The antibody Fv in this story covers a patch of a DUF6482 family protein from Pseudomonas aeruginosa. At the centre is a hairpin, two strands joined by a glycine-rich turn, where hydrophobic side chains sit among glutamates. Alongside runs a loop carrying a glutamine, a proline and an arginine.

Target sequence: MNMQDLAGRVQAGHIDALHLVSLEGGIYVLEAQMGGRAYPVEDDLGQPVSLRSVEHARQVLRGLDRVPVSLVS

Starting binder: VH: QVQLVESGGGVVQPGRSLRLSCAASGFTFSDYAMHWVRQAPGKGLEWVAVIFKRPSIKYYTDSVKGRFTISRDNSKNTLYLQMNTLRAEDTAVYYCARTLNDDPDSDSLGISVWGKGTTVTVSS VL: DIQMTQSPSSLSASVGDRVTITCRASQSISKYLNWYQQKPGKAPKLLIYAASSLQSGVPSRFSGSGSGTDFTLTISSLQPEDFATYYCQQDYSAPYTFGGGTKVEIK

The predicted pose of the binder on its target:
Amino acid sequence: MNMQDLAGRVQAGHIDALHLVSLEGGIYVLEAQMGGRAYPVEDDLGQPVSLRSVEHARQVLRGLDRVPVSLVS
Amino acid sequence: QVQLVESGGGVVQPGRSLRLSCAASGFTFSDYAMHWVRQAPGKGLEWVAVIFKRPSIKYYTDSVKGRFTISRDNSKNTLYLQMNTLRAEDTAVYYCARTLNDDPDSDSLGISVWGKGTTVTVSS
Amino acid sequence: DIQMTQSPSSLSASVGDRVTITCRASQSISKYLNWYQQKPGKAPKLLIYAASSLQSGVPSRFSGSGSGTDFTLTISSLQPEDFATYYCQQDYSAPYTFGGGTKVEIK
């Protein structure tokens, strides 16, 4: 789902959590947990949103603070 | 010893396709992010694409997006670059490249292992 | 996309000189900056990663510094084997762009 879809689903109460999934080199990708399934969060170009830290994630997710964000391996 | 060997370069006309291969040995290929980096004659380095150990996680430079596909076959220890709709500006030496380490706690995707490169020439 | 601007594009120096090369990012990249050396006809070689970490096997006369947008590669005493082209690269956010390069030539 892209960031716009994510924002709409957060507002609708459909998103249980956001996970930061660790990759090589200290890169994180973002996954939305919805209905027991994980959905990749993508930018407007269909590429996975990638992040360098939890603080970076907070900047990108500004306005979506209602949903817990956690690190996963 | 860690080694990367590229193949599949050649001379082709604009609009044609090529597939580059990179054979990896001496390390656990499936644990590393892999890059393609190119260098046009007399020009600087240009990062082209990356594929992570989760192969659905891929990124491309803007000029190749939609035309090039990076992929990996972990059972064959091989990285690929499928290059479609080739243009004159794609003429370059293409390097297969591996990140510094496989550690998710590292602070770098720096490229410590390079192949020798394979040359792609796109001309009429 | 993050643009990386290297300065100078070229320089001439003598053996024993202190050489400083700069790299500027168009937005903050924290410490996610690599430096490479390339000699004609060869693949690049990683010198510095994470702005200041020296890669294994690289002589200690090479050092990196900076964070945010402004980064420096320093060669404390230039040796004959150091005449090459040097590139910075950010790995903060894809596309992982290189700088334009700095050619270091013998005076």
């Amino acid at each position: 789902m892209n960031m716009q879809d994510l924002a709409g689903r957060v507002q609708a109460g459909h998103i249980d959590a956001l996970h930061l999934v660790s990759l090589e080199g200290g890169i994180y990708v973002l996954e939305a947990q919805m209905g027991g399934r994980a959905y990749p969060v993508e930018d407007d170009l269909g590429q996975p949103v990638s992040l360098r830290s939890v603080e970076h994630a907070r900047q990108v997710l500004r306005g979506l603070d209602r949903v817990p964000v956690s690190l996963v391996s | 010893q860690v080694q990367l060997v590229e193949s599949g370069g050649g001379v082709v006309q604009p609009g044609r396709s090529l597939r580059l291969s990179c054979a990896a040995s001496g390390f656990t290929f499936s644990d590393y992010a892999m890059h393609w980096v190119r260098q046009a004659p007399g020009k600087g380095l240009e990062w082209v694409a990356v594929i992570f150990k989760r192969p659905s996680i891929k990124y491309y430079t803007d000029s190749v997006k939609g035309r090039f596909t990076i992929s990996r076959d972990n059972s064959k220890n091989t990285l690929y670059l499928q290059m479609n709709t080739l243009r004159a500006e794609d003429t370059a030496v293409y390097y297969c490249a591996r990140t510094l380490n496989d550690d998710p706690d590292s602070d770098s995707l720096g490229i410590s292992v390079w192949g020798k490169g394979t040359t792609v020439t796109v001309s009429s | 996309d993050i643009q990386m601007t290297q300065s100078p594009s070229s320089l001439s120096a003598s053996v024993g000189d202190r050489v400083t090369i700069t790299c500027r990012a168009s937005q903050s990249i924290s410490k996610y900056l690599n430096w490479y050396q390339q000699k004609p006809g060869k693949a690049p070689k990683l010198l510095i990663y994470a702005a200041s970490s020296l890669q294994s096997g690289v002589p200690s006369r090479f050092s990196g510094s900076g964070s945010g947008t402004d980064f420096t590669l320093t060669i404390s005493s230039l040796q004959p084997e150091d005449f090459a082209t040097y590139y910075c690269q950010q790995d903060y956010s894809a596309p992982y762009t290189f700088g334009g390069g700095t050619k270091v030539e013998i005076k």

Binder residues are marked HC (heavy chain) or LC (light chain), and unmarked residues are the target's. Numbering runs sequentially along each chain. All structures and binding effects here are computed predictions rather than lab measurements.

At the outset, the binder's CDR-H2 loop lies across L23, I27 and V29, CDR-H3 hydrogen-bonds to the turn at G25 and G26, and the light chain meets R52. Each round alters the current lead, the best design so far, beginning with this one.

## Round 1: HC R54 and HC S108

Do HC R54->N and HC S108->N reduce the binder's affinity for the target?

Prediction: Yes, they reduce it sharply.

In the current lead, HC R54 rests against L23 and forms a salt bridge with E31, while the HC S108 backbone hydrogen-bonds to G25. Asparagine has neither arginine's reach nor its charge, which may matter. But the variant cannot be placed reliably on the target, and neither change can be blamed alone.

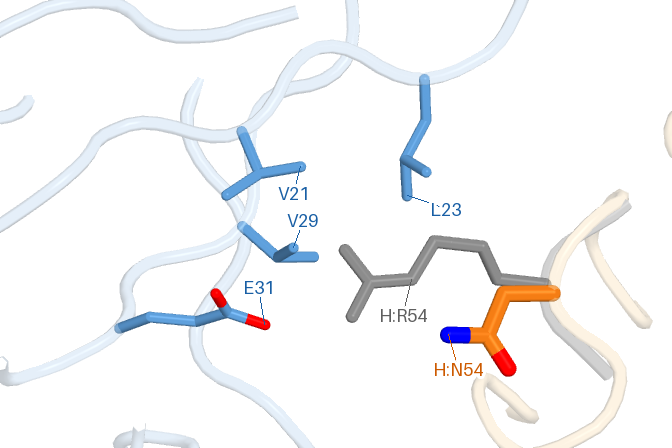
HC R54->N overlaid on the earlier pose near V21, L23, V29 and E31, with the old side chain gray, the new one orange and target residues blue. The close-ups each come from a single predicted structure, whose polar contacts are dashed; the discussion ignores those that don't recur across predictions.

## Round 2: HC K53

Would the binder bind better or worse after HC K53->Y?

Prediction: Worse.

HC K53, in CDR-H2, lies against E24 and hydrogen-bonds to it through its own backbone. A rigid ring may fit there less easily than flexible lysine, though the variant's position is too uncertain to tell.

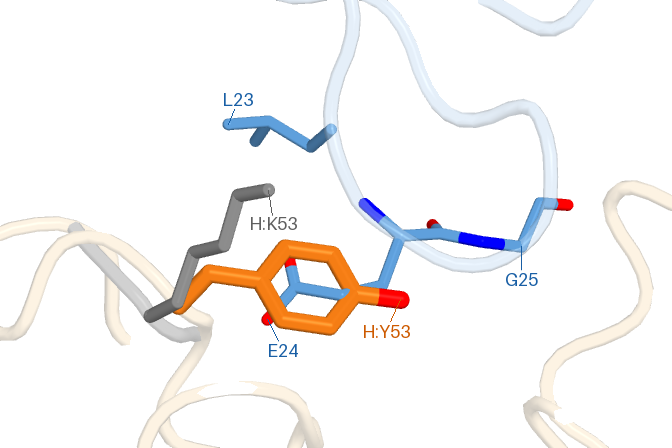
HC K53->Y overlaid on the earlier pose, beside L23, E24 and G25.

## Round 3: HC D31 and HC S108

Up, down or flat: how does HC D31->Y with HC S108->I affect binding?

Prediction: Down.

HC D31, in CDR-H1, grazes E24, and HC S108 bonds to the G25 backbone. Neither replacement keeps a lasting contact. The HC R54 salt bridge to E31, the HC P104 backbone bond to G26 and HC A33's packing against E24 also go. New contacts with S50 and L45 apparently cannot make up for a looser hold on the hairpin.

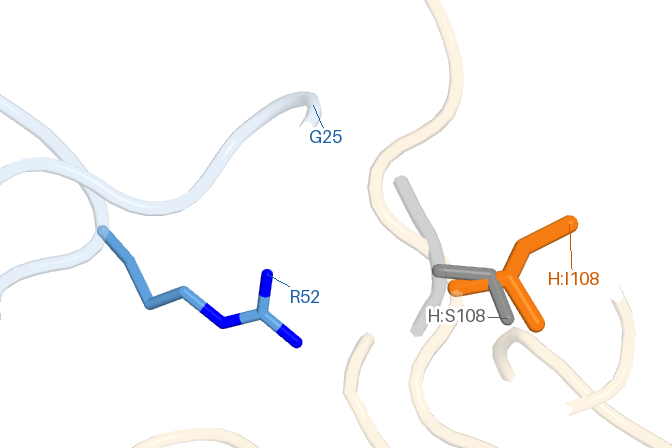
HC S108->I, shown with G25 and R52.

## Round 4: HC D107

Does HC D107->S leave binding unchanged?

Prediction: Yes, essentially unchanged.

Aspartate and serine alike only skim G25 and R52 from this CDR-H3 position, so the negative charge seems to add little despite the nearby arginine. The starting design remains the current lead.

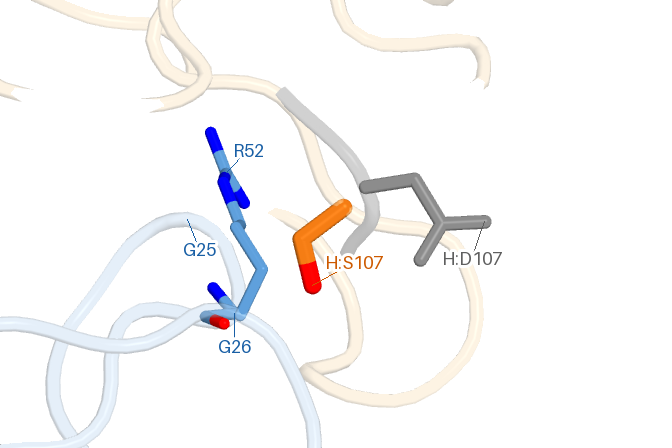
HC D107->S near G25, G26 and R52.

## Round 5: HC K53

Quick check on HC K53->T: gain, loss or wash?

Prediction: Loss.

Threonine lacks the long chain that lysine lays against E24, and its branch close to the backbone could disturb the hydrogen bond there. With no dependable model of this complex, that remains a guess.

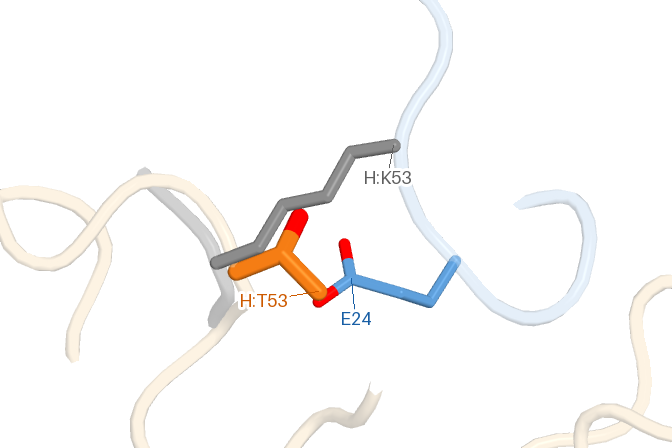
HC K53->T overlaid on the earlier pose, next to E24.

## Round 6: HC D31 and HC Y59

What effect do HC D31->S and HC Y59->F have on affinity?

Prediction: Affinity increases.

HC S31 grazes E24 just as the aspartate does. In CDR-H2, removing the tyrosine hydroxyl costs a hydrogen bond to the P48 backbone, but HC F59 still lies against Q47 and P48 and now meets S50 too. The ring may settle better without that tether, although this round cannot separate the changes. Both pass into the current lead.

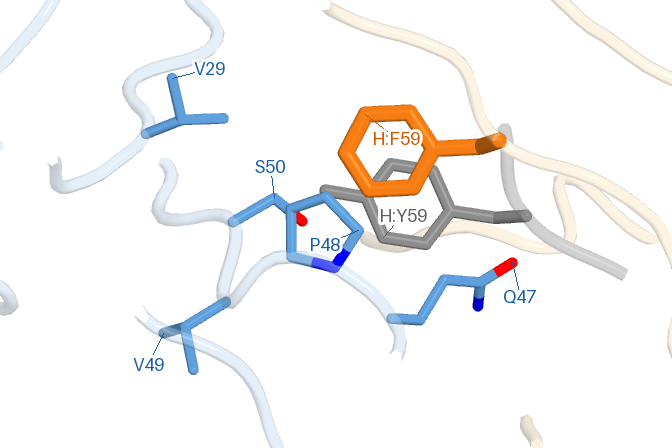
HC Y59->F among V29, Q47, P48, V49 and S50.

## Round 7: HC P104 and LC Y32

Do HC P104->A and LC Y32->E reduce affinity?

Prediction: Yes, they reduce it.

In the current lead, HC P104 lightly brushes S22, L23, E24 and G26, whereas alanine has no consistent contact. In CDR-L1, LC E32 stays against R52, as the tyrosine does, and adds a salt bridge. Losing the proline's rigidity or the tyrosine's flat face may outweigh that new charge pair.

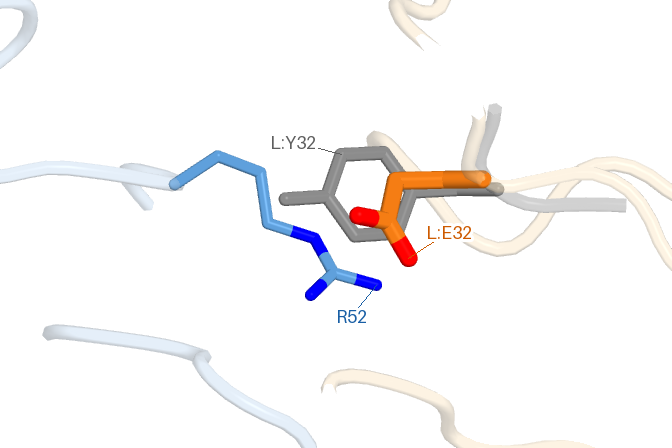
LC Y32->E beside R52.

## Round 8: LC P95

Would the binder bind better or worse after LC P95->R?

Prediction: Better.

LC P95, in CDR-L3, has no regular partner on the target, but arginine reaches Q47. Next door, the LC A94 backbone gains a hydrogen bond to S50, perhaps because removing proline lets the loop adjust. HC R54 slips off L23 and HC F59 off Q47, apparently an affordable trade. The change joins the current lead.

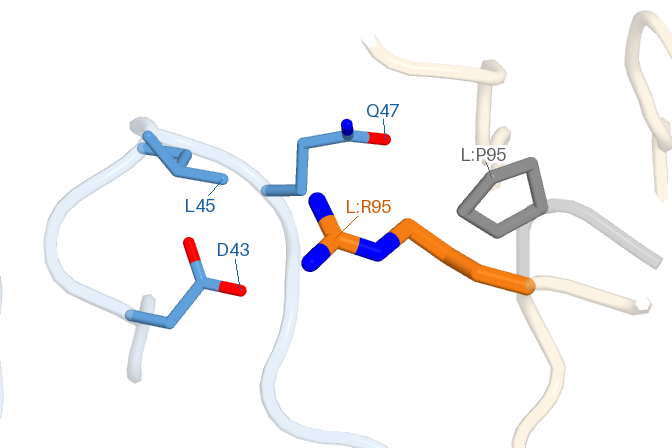
LC P95->R with D43, L45 and Q47.

## Round 9: HC F59

Up, down or flat: where does HC F59->Y take binding?

Prediction: Down.

Tyrosine keeps the contacts with P48 and S50, regains Q47 and restores the hydrogen bond to the P48 backbone, while HC R54 loses touch with V21. This reversal isolates one change from round 6 and supports phenylalanine. The contacts do not clearly say why; possibly the hydrogen bond fails to repay the cost of taking the hydroxyl out of water.

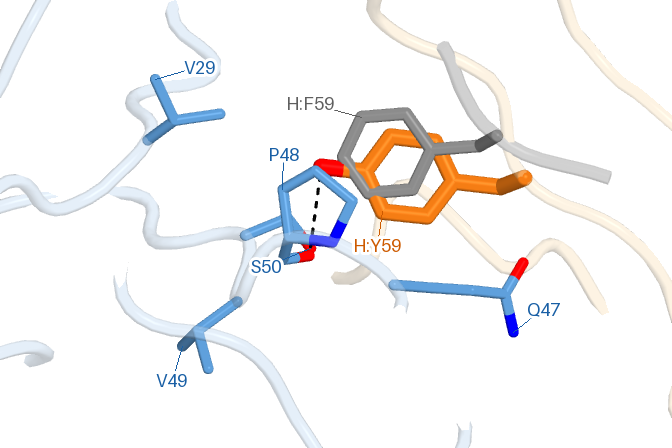
HC F59->Y among V29, Q47, P48, V49 and S50.

## Round 10: HC K53

Does HC K53->S leave binding unchanged?

Prediction: No, binding goes up.

Serine keeps the backbone hydrogen bond to E24 and trades lysine's packing for a side-chain hydrogen bond to the same residue. CDR-H3 also engages further, with HC P104 meeting L23 and HC S106 bonding to the G26 backbone.

Tyrosine and threonine also carry hydroxyls, yet both lose ground in the starting design, so serine's small, unbranched shape probably matters. The current lead now includes HC S53.

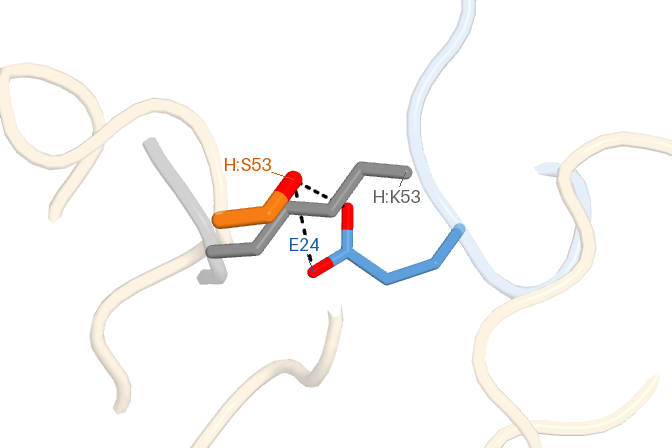
HC K53->S next to E24.

## Round 11: HC G110

Is HC G110->A a gain, a loss or a wash for binding?

Prediction: A wash.

Neither residue engages the target from this CDR-H3 position. Nearby, HC D107 gains a salt bridge to R52 while HC L109 loses contact with E24, shifts that may cancel. The glycine stays.

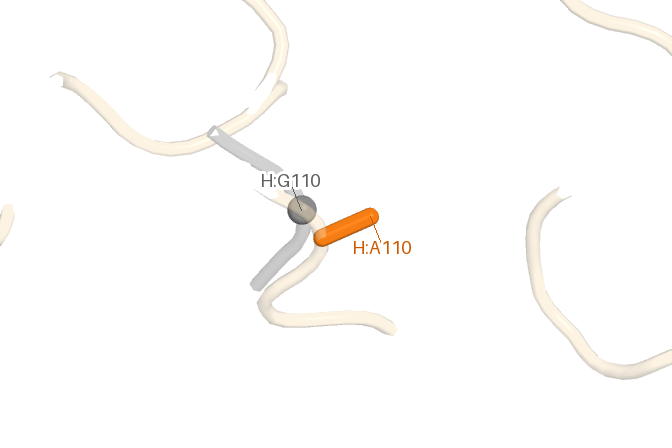
HC G110->A, with no target residue close enough to draw.

## Round 12: HC F59

How does HC F59->D affect affinity?

Prediction: Affinity decreases greatly.

The phenylalanine ring covers P48 and S50. Aspartate would put a short, charged group against the nonpolar proline ring, a likely mismatch, although no trustworthy bound arrangement emerges to show it.

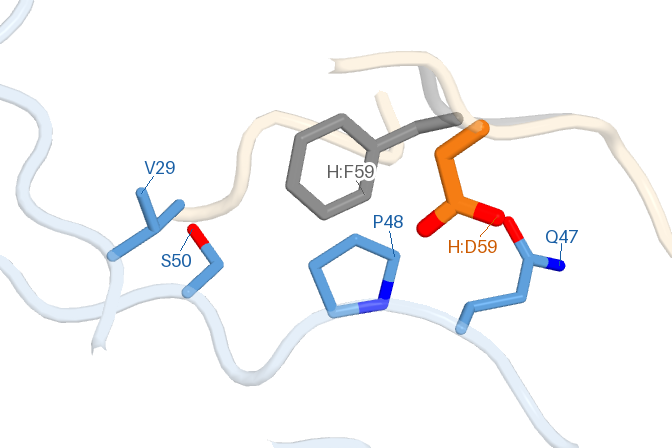
HC F59->D overlaid on the earlier pose, near V29, Q47, P48 and S50.

## Round 13: HC D105

Does HC D105->S reduce affinity?

Prediction: No, it leaves it about as is.

Its CDR-H3 neighbours bond to G26, but this position makes no sustained contact as either aspartate or serine, which probably explains the indifference. The change is not kept.

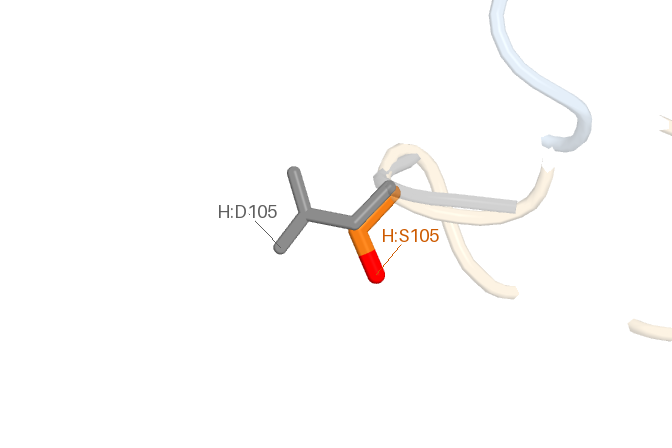
HC D105->S, with no target residue within drawing range.

## Round 14: HC R54

Would binding be better or worse after HC R54->K?

Prediction: Neither, it should be similar.

Lysine keeps arginine's contact with V21 and gives up the E31 salt bridge. In return it touches L23 and hydrogen-bonds to the S73 backbone. That salt bridge therefore looks replaceable when a long side chain finds other partners. The current lead keeps arginine.

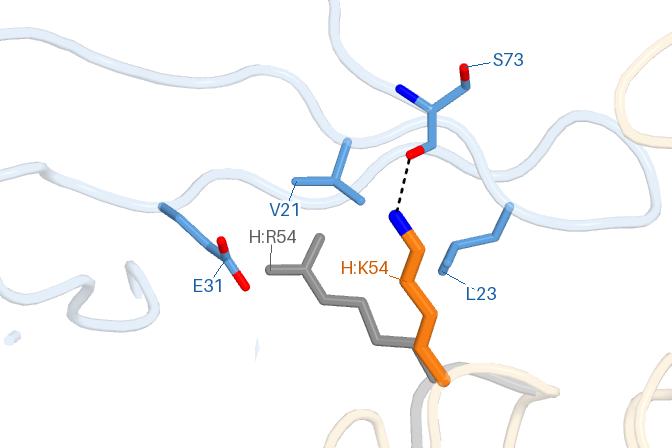
HC R54->K with V21, L23, E31 and S73.

## Round 15: HC F52 and HC L109

Up, down or flat: how does HC F52->H with HC L109->P affect binding?

Prediction: Down, by a lot.

HC F52 presses against L23, E24 and I27, and HC L109 against E24, G25 and I27. Histidine keeps L23 and I27 and hydrogen-bonds to E24, but proline retains only G25. Backbone bonds from HC D103 to G25 and HC S106 to G26 vanish, as does LC A94's contact with I27. Proline may distort CDR-H3, and histidine may be too polar, but their shares cannot be separated.

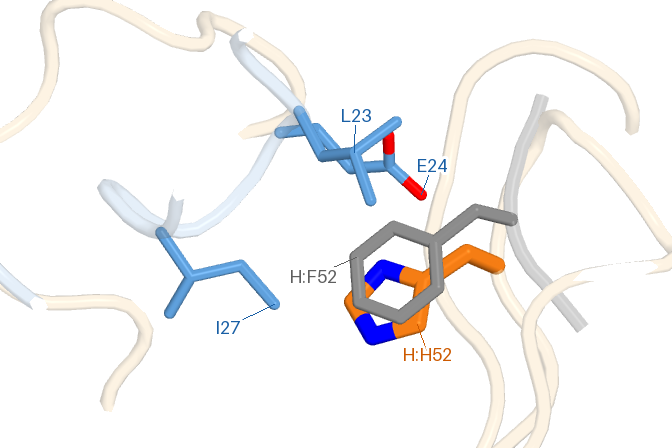
HC F52->H beside L23, E24 and I27.

## Round 16: HC L109

Does HC L109->Y leave binding unchanged?

Prediction: No, binding goes down.

Tyrosine keeps leucine's contacts with E24 and G25 but misses I27, and HC D103 and HC P104 lose their backbone bonds to the turn. The resemblance to the proline variant suggests that leucine's shape both reaches I27 and lets CDR-H3 sit closely.

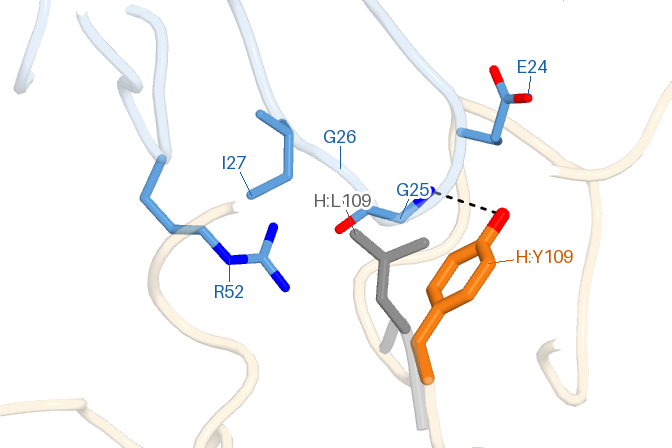
HC L109->Y with E24, G25, G26, I27 and R52.

## Round 17: HC P104

Quick check on HC P104->M: gain, loss or wash?

Prediction: Wash.

Methionine preserves the contact with L23, though the backbone bond to G26 goes and LC A94 leaves I27. Proline itself thus seems dispensable if another nonpolar side chain reaches L23, which weakens the rigidity explanation for round 7. The current lead is unchanged.

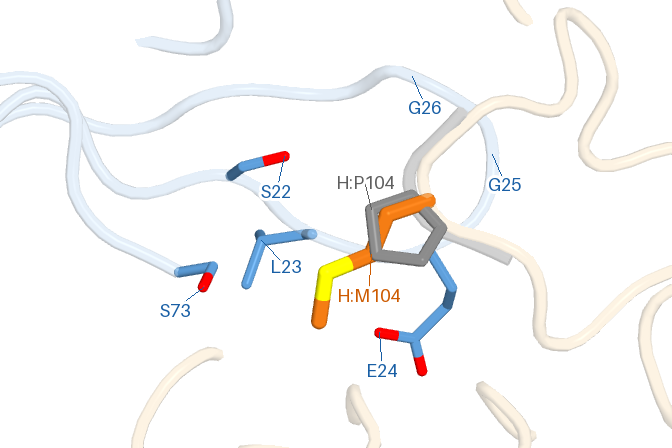
HC P104->M near S22, L23, E24, G25, G26 and S73.

## Round 18: LC S93

What does LC S93->P do to affinity?

Prediction: Affinity decreases.

Serine only brushes I27 and S50, while proline nestles against I27, S50, L51 and R52. Its neighbours pay, however: LC Y92 loses its backbone bond to R52, LC A94 leaves I27 and HC L109 leaves E24. Proline's constrained backbone may pull CDR-L3 out of a more useful shape.

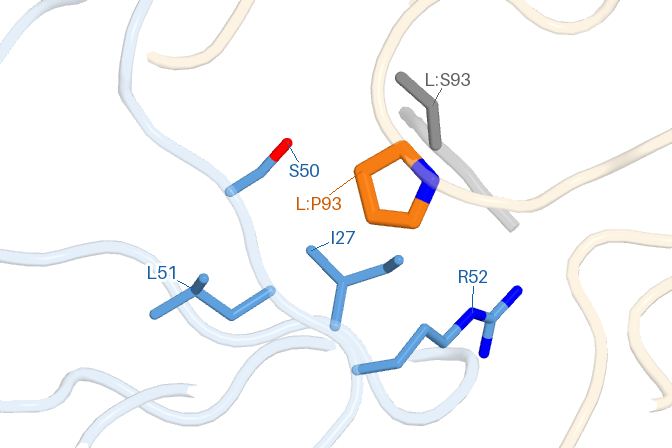
LC S93->P among I27, S50, L51 and R52.

## The resulting design

The best design carries HC D31->S, HC K53->S, HC Y59->F and LC P95->R, and is predicted to bind far better than the start.

Final binder: VH: QVQLVESGGGVVQPGRSLRLSCAASGFTFSSYAMHWVRQAPGKGLEWVAVIFSRPSIKFYTDSVKGRFTISRDNSKNTLYLQMNTLRAEDTAVYYCARTLNDDPDSDSLGISVWGKGTTVTVSS VL: DIQMTQSPSSLSASVGDRVTITCRASQSISKYLNWYQQKPGKAPKLLIYAASSLQSGVPSRFSGSGSGTDFTLTISSLQPEDFATYYCQQDYSARYTFGGGTKVEIK

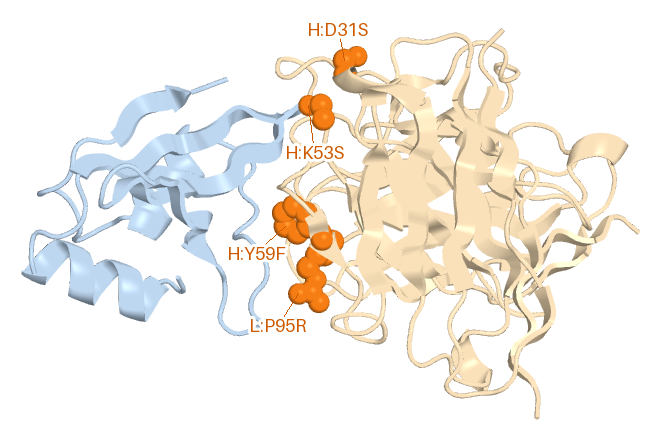
The whole final complex, with the target pale blue, the binder pale orange and side chains that differ from the start as orange spheres.

## What this target wants

At the hairpin, the predictions favor nonpolar cover combined with well-placed hydrogen bonds. HC F52, HC I57 and HC L109 together cover L23, I27 and V29, while the CDR-H3 backbone holds G25 and G26. E24 is met by the HC A33 backbone and by HC S53, where serine does best of the residues tried.

Along the neighbouring loop, they favor the plain aromatic ring of HC F59 over P48 and S50, and the long side chain of LC R95 at Q47. LC Y32, LC D91 and LC Y92 surround R52. There is some latitude elsewhere: HC R54 accepts lysine, HC P104 methionine, HC G110 alanine, and HC D105 and HC D107 each accept serine.

The predictions argue against aspartate or tyrosine in place of HC F59, tyrosine or threonine in place of HC S53, and changes at HC L109 or LC S93 that unsettle their loops. An extra hydrogen bond, salt bridge or patch of packing is no guarantee of a predicted gain, so weigh each against what the surrounding residues give up.